Side-chain edits to a minibinder against YraA

The site on YraA, a putative cysteine protease from Pseudomonadota, posed a problem of mixed chemistry. Tryptophans and other nonpolar side chains lay among aspartates, arginines and lysines, so a binder had to cover greasy surface without stranding charges away from water or a partner. All structures and binding outcomes here came from computation, and none was measured.

Target sequence: MAQRVMILATDGFEQSELTGPKERLEQAGYETVVVSPQDGEIRGWNGGDWGDKVKVDLPLDEAEAGEFDAIVMPGGQINPDKLRLEDKAIKLVRDFNASGKPVAAICHAPWLLIEADIVRGKTATSWPSVRKDLENAGANVVDKEAAVDGNIITSRNPDDIPAFSQAIITALEKVRASEPA

Starting binder, a helical chain of 75 residues: MKKYKLTPEQQEVFDYEEKKIKDQVERQYKEGYISEETYEKDRKQISSQFSNLGSLEEEEIDFLFDTYKEEFKNQ

The predicted pose of the binder on its target:
């Protein structure tokens, strides 16, 4: 059956970093579920134009890591900066990591990994202003379009969306292959 | 889609933050942490991020302003 991927976001998400991975994952046969503390819809931000609104499929308060095979966190400065204040959001990130399921964050979203304290000793990348934050949290910061270290997947900016999405798909394939029939 | 016009105080704080991040990227490049290609892309994307803040709603701008003004006040 199709694996389910949580997309954790709130208002101010970088438009392409939500819609790009979402579309690529769905084209690869995965079901995506947008989870947010916001009710109804969240609005993207794309710098030079209005972002589209995206429907919230499941409230954050009702979301559990056990119902999903991976978590994907788009960036945008506002989005993860708001989410890192949500105790339930950080708990989800920790729960996905503890289960060994893919935890994917792009751009500013690695702030959520830092808040969850799951990057110590991990190779990771991010948006430029977050690189020092990753280093201070104990990560080995690299300049790569996709940094994969175990279940942790990180990328830098919208140009990395193809590599980011492919790394998530590759990780999901490994999860499926390791499950009992 | 109505653009919000930044106040002079908001503009000053956001200009300071933009410069701070660009200075971080400059240092990262000079110290060899990022390639020239990444350096050029980072600066362009930072400029884009800050050039269109007025397309956000007032609540979102207020959130960013409150976040950044603490450090600006301590400069």
């Amino acid at each position: 059956m199709a694996q389910r991927v949580m997309i954790l976001a709130t208002d101010g998400f970088e438009q392409s970093e939500l819609t790009g991975p979402k579309e690529r994952l769905e084209q690869a046969g995965y079901e995506t579920v947008v989870v947010s503390p916001q009710d109804g819809e969240i609005r993207g931000w794309n710098g030079g134009d209005w972002g589209d609104k995206v429907k919230v499929d499941l409230p954050l308060d009702e979301a559990e890591a056990g119902e999903f095979d991976a978590i994907v966190m788009p960036g945008g400065q506002i989005n993860p900066d708001k989410l890192r204040l949500e105790d339930k959001a950080i708990k989800l990130v920790r729960d996905f990591n503890a289960s060994g399921k893919p935890v994917a964050a792009i751009c500013h979203a690695p702030w959520l990994l830092i808040e969850a304290d799951i990057v110590r000793g991990k190779t990771a990348t991010s948006w430029p202003s977050v690189r020092k934050d990753l280093e201070n949290a104990g990560a080995n910061v690299v300049d790569k379009e996709a940094a994969v270290d175990g279940n942790i997947i990180t990328s830098r900016n919208p140009d990395d969306i193809p590599a980011f999405s492919q790394a998530i798909i590759t990780a999901l394939e490994k999860v499926r292959a390791s499950e009992p029939a | 889609m109505k653009k919000y016009k930044l106040t002079p105080e908001q503009q000053e704080v956001f200009d300071y933050e933009e410069k701070k991040i660009k200075d971080q990227v400059e240092r990262q490049y000079k110290e060899g942490y990022i390639s020239e290609e990444t350096y050029e892309k980072d600066r362009k994307q930072i400029s884009s991020q800050f050039s269109n803040l007025g397309s956000l709603e007032e609540e979102e701008i207020d959130f960013l302003f409150d976040t950044y003004k603490e450090e600006f006040k301590n400069q």

Each design was made from the best one so far, called the parent, and compared with it.

E57S, in the loop before the binder's third helix, ranked lower than the starting design. Glu57 had formed a salt bridge with target Arg43. Serine is short and uncharged and cannot make that pair, but the design had no reliable pose to show whether this was the cause.

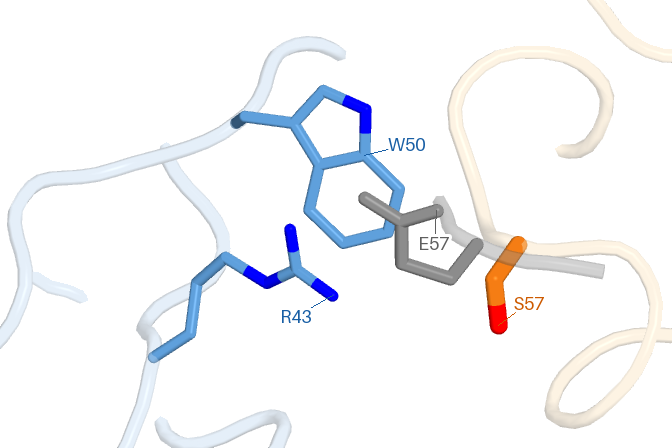
E57S near target Arg43 and Trp50, with the old side chain in gray, the new one in orange and target residues in blue. These views use one predicted model apiece and draw its polar contacts as dashes; the text counts only contacts that most of the models share.

I34R, in the loop between the first two helices, scored below the parent. Ile34 had rested against target Arg131 and Asp143. An arginine might pair with the aspartate, but it would also bring positive charge beside Arg131 and remove a compact nonpolar contact. The new placement was too uncertain to confirm either cost.

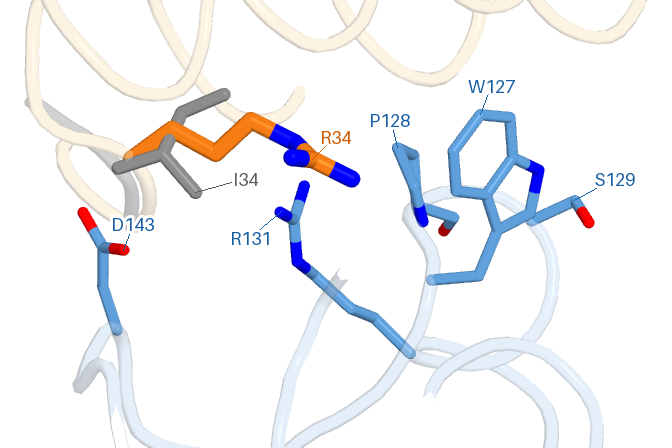
I34R laid onto the parent's pose, near target Trp127, Pro128, Arg131 and Asp143.

The design with F63I, in the third helix, ranked lower. The ring of Phe63 had lain against target Asp81 and Lys82. Isoleucine is also hydrophobic but has less reach and no flat face, so it may have covered them less well, although no dependable pose emerged.

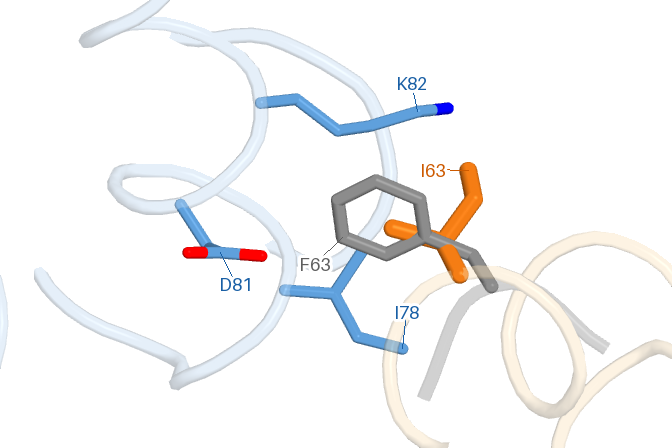
F63I beside target Ile78, Asp81 and Lys82.

F63V also scored below the parent. Valine offers still less surface to target Asp81 and Lys82, and the complex was again poorly defined. Together the two edits suggested that a smaller, beta-branched side chain was a poor substitute for the ring at this helical position.

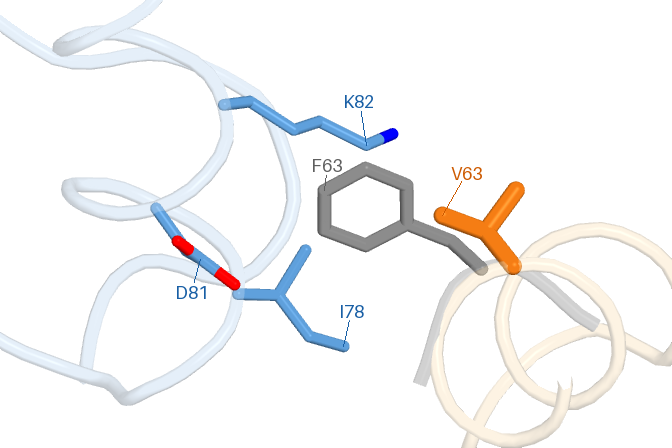
F63V laid onto the parent's pose, beside target Ile78, Asp81 and Lys82.

Q28H, in the first helix, ranked lower. Gln28 had hydrogen-bonded to the backbone of target Pro128 and to Arg131, while also leaning on that arginine. Histidine holds its polar atoms in a rigid ring and perhaps could not match the reach of the flexible amide. Its own contacts could not be assigned with confidence.

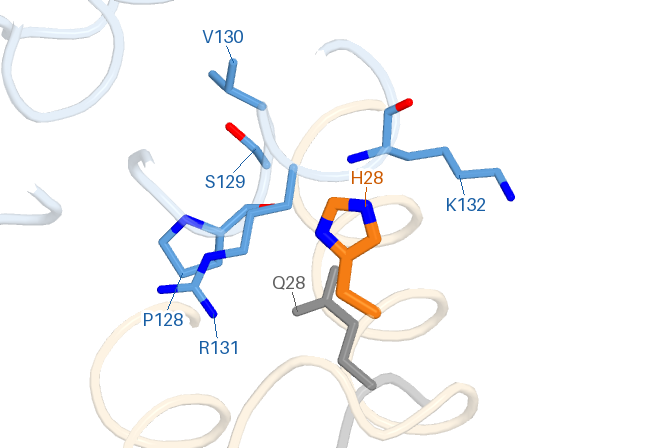
Q28H near target Pro128, Ser129, Arg131 and Lys132.

Made together, Q28L and L56V scored below the parent. Leucine cannot supply the side-chain hydrogen bonds of Gln28, and valine shortened the binder loop residue that had touched target Trp45. With simultaneous edits and no trustworthy pose, the drop could not be pinned on either.

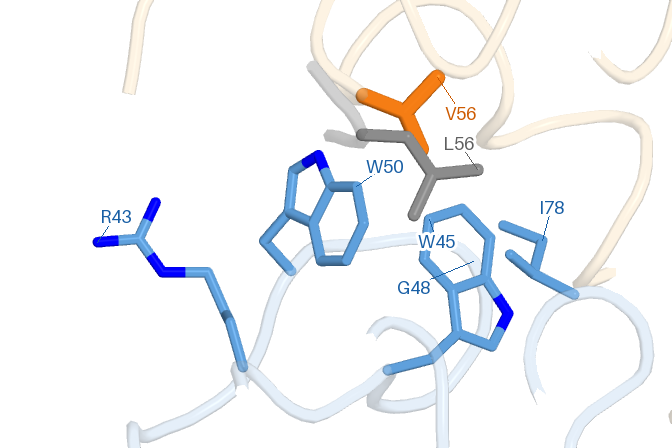
L56V among target Trp45, Trp50 and Ile78.

Y33L, in the loop after the first helix, ranked far higher and became the parent. Tyr33 had only grazed target Asp143, whereas Leu33 settled against target Val141. Matching an aliphatic side chain to an aliphatic patch probably seated the loop better. The gain came despite the loss of a hydrogen bond between binder Gln45 and target Asn157.

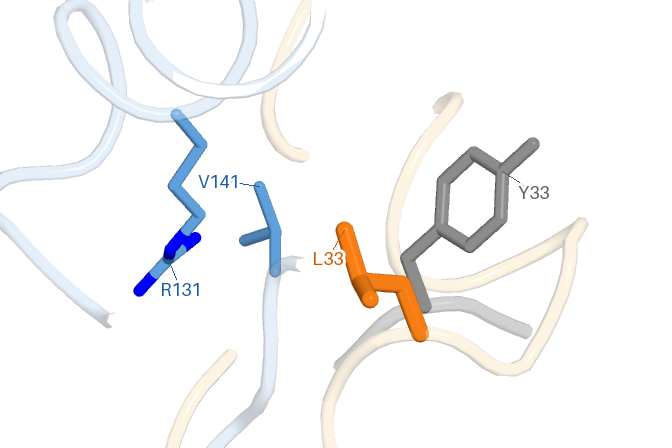
Y33L beside target Arg131 and Val141.

E60K, in the third helix, scored far below this new parent. Glu60 had packed against target Ile78, while Lys60 instead formed a salt bridge with target Asp49 and touched Trp50. The new pairing evidently did not make up for what was given up, possibly the Ile78 contact or the negative charge itself.

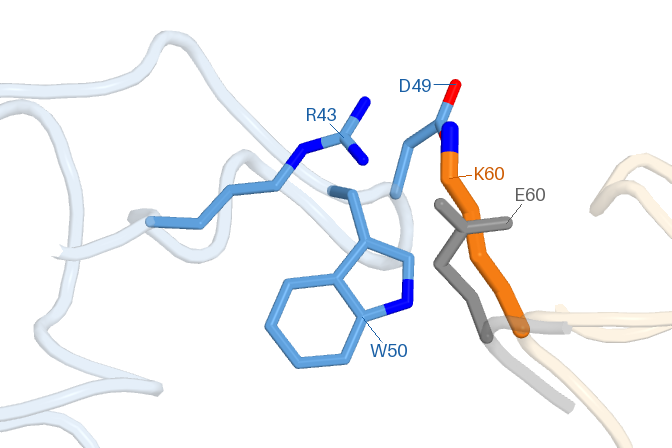
E60K near target Arg43, Asp49 and Trp50, with the old binder laid onto the new pose.

E57A ranked about level with the parent and was not kept. In this parent, Glu57 both paired with target Arg43 and lay against Trp50. Alanine retained only the tryptophan contact, and binder Ser55 gained one with target Gly48. The salt bridge thus seemed dispensable here, which cautioned against blaming its loss alone for the earlier serine result.

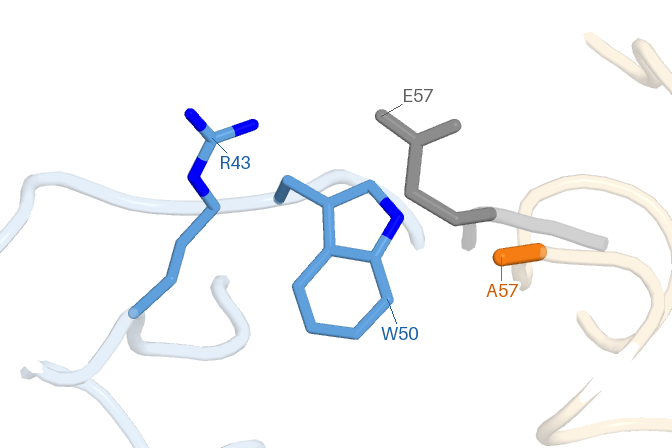
E57A near target Arg43 and Trp50.

L64I, in the third helix, scored above the parent and was carried forward. Leu64 had touched target Gln77 and Ile78, and Ile64 touched only Ile78. Moving the branch point changed the shape of the side chain without changing its size, and the contacts did not explain the improvement.

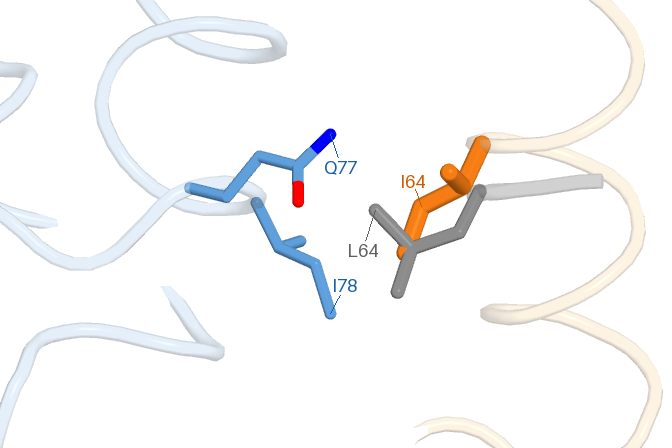
L64I beside target Gln77 and Ile78.

With M1F, at the binder's amino terminus, the design ranked far lower. Neither methionine nor phenylalanine held a consistent contact with the target in this comparison, so the interface offered no reason for so large a drop.

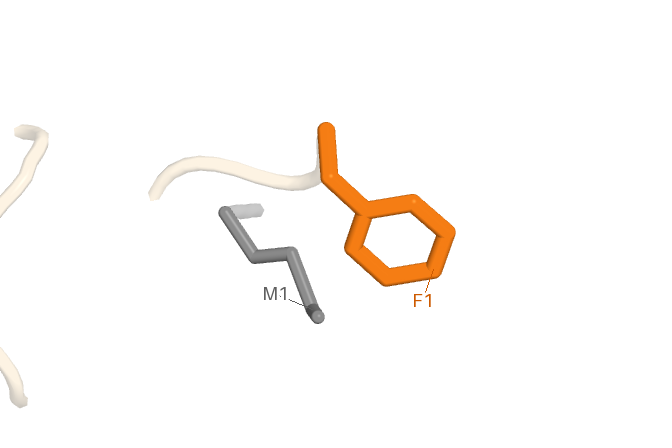
M1F with the old binder laid onto the new pose and no target residue close enough to draw.

The pair Q45M and Y68R ranked higher, and both edits passed into the parent. In the second helix, Gln45 had rested on target Trp127, and Met45 extended that contact to Pro128 and Asn157, as suits a flexible nonpolar chain lying across rings. In the third helix, Tyr68 had hydrogen-bonded to target Gln77, while Arg68 formed a salt bridge with Asp81, though close to the like charge of target Arg84. Elsewhere, binder Gln24 reached target Lys132, and binder Ser55 touched target Asp49 and hydrogen-bonded through its own backbone to Trp50. Neither edit was tested alone, so the credit belonged to the pair.

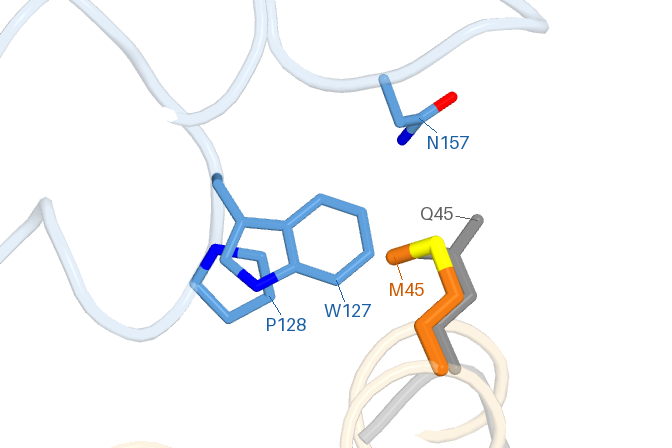
Q45M beside target Trp127, Pro128 and Asn157.

D42S, in the second helix, scored far below the parent. Ser42 still met target Pro128 but lacked the salt bridge that Asp42 had made with Arg131. Other binder residues lost contacts too: Leu33 left target Val141, Met45 left Pro128, and Gln49 no longer hydrogen-bonded to Trp127. The charge pair may therefore have held this whole region in register.

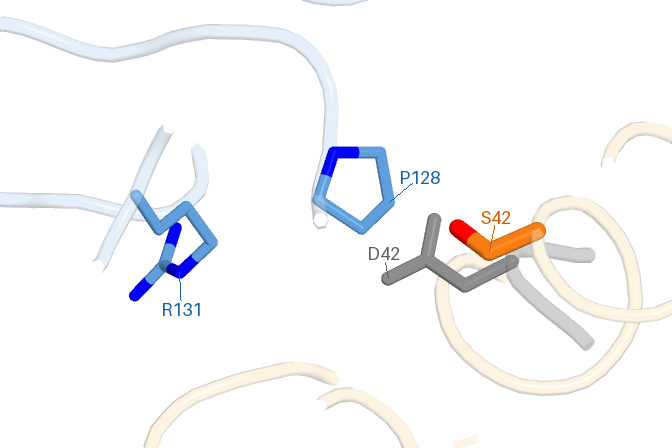
D42S beside target Pro128 and Arg131.

I34D ranked far lower. It placed a carboxylate where isoleucine had packed against target Arg131 and Asp143, and the binder could not be placed reliably. Since both charges had now fared poorly at this position, loss of nonpolar packing was a simpler explanation than the sign of the charge.

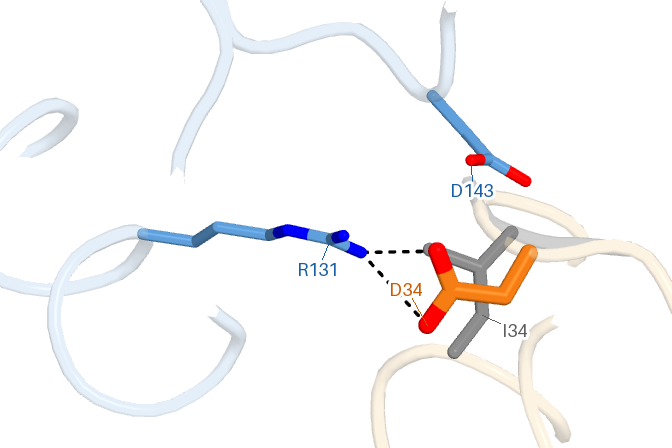
I34D near target Arg131 and Asp143.

M45L scored about the same as the parent, which kept its methionine. Leucine preserved the contacts with target Trp127 and Asn157 but did not reach Pro128. That suggested either nonpolar side chain could serve, and that touching the proline from this position mattered little.

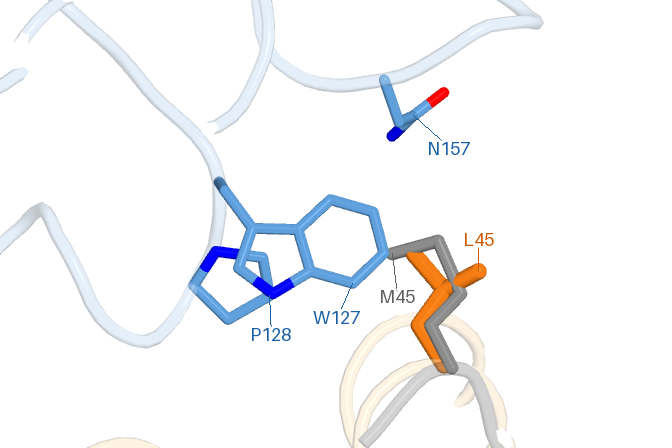
M45L beside target Trp127, Pro128 and Asn157.

I64L, a return to the starting residue, ranked higher and was kept. Leu64 regained target Gln77 while holding Ile78, and binder Gln49 also came to pack against Gln77. The opposite edit had been favored earlier, before Met45 and Arg68 were present. The preference may have depended on those surroundings, since Tyr68 no longer engaged Gln77, but variation between predictions could not be excluded.

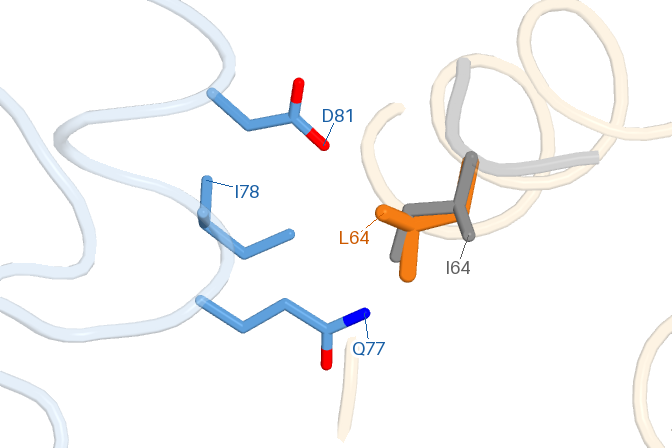
I64L near target Gln77, Ile78 and Asp81.

That design was the best overall. It differed from the start by Y33L, Q45M and Y68R, ranked far above it, and had a confidently predicted interface.

Final sequence: MKKYKLTPEQQEVFDYEEKKIKDQVERQYKEGLISEETYEKDRKMISSQFSNLGSLEEEEIDFLFDTRKEEFKNQ

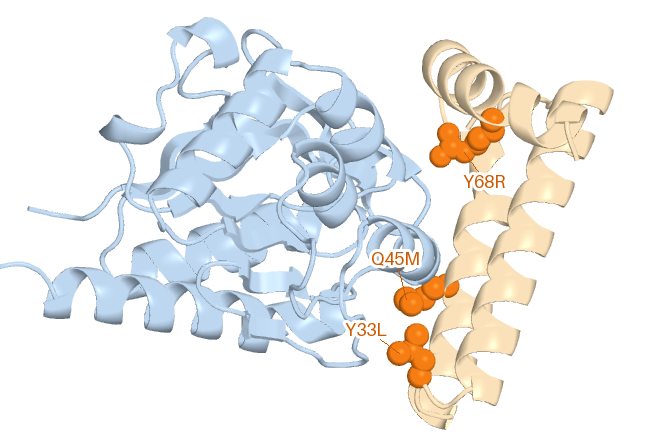
The final complex, with the target in pale blue, the binder in pale orange and the side chains that differ from the start as orange spheres.

The predictions favored a binder with aliphatic side chains in the loop after its first helix: Leu33 against target Val141, and Ile34 against target Arg131 and Asp143. Nearby they favored specific polar partners for Arg131, namely the carboxylate of binder Asp42 and the amide of Gln28. Binder position 45 accepted methionine or leucine over target Trp127, and Met45 was favored jointly with Arg68, which faced target Asp81. In the third helix, the preferred design kept the ring of Phe63 across target Asp81, Lys82 and Leu85, and kept Glu60, which lay on target Trp50 and Ile78 and paired with Lys82. Position 64 suited a branched hydrophobe on target Ile78, with leucine preferred in the final setting.

The predictions disfavored either charge at binder position 34, serine at 42, lysine at 60, histidine at 28, smaller beta-branched residues at 63 and, for unclear reasons, phenylalanine at 1 and serine at 57. They did not reward salt bridges uniformly: the one to target Arg43 could be spared, a new one to Asp49 came with a large drop, and the one to Arg131, set among packing contacts, appeared most worth keeping.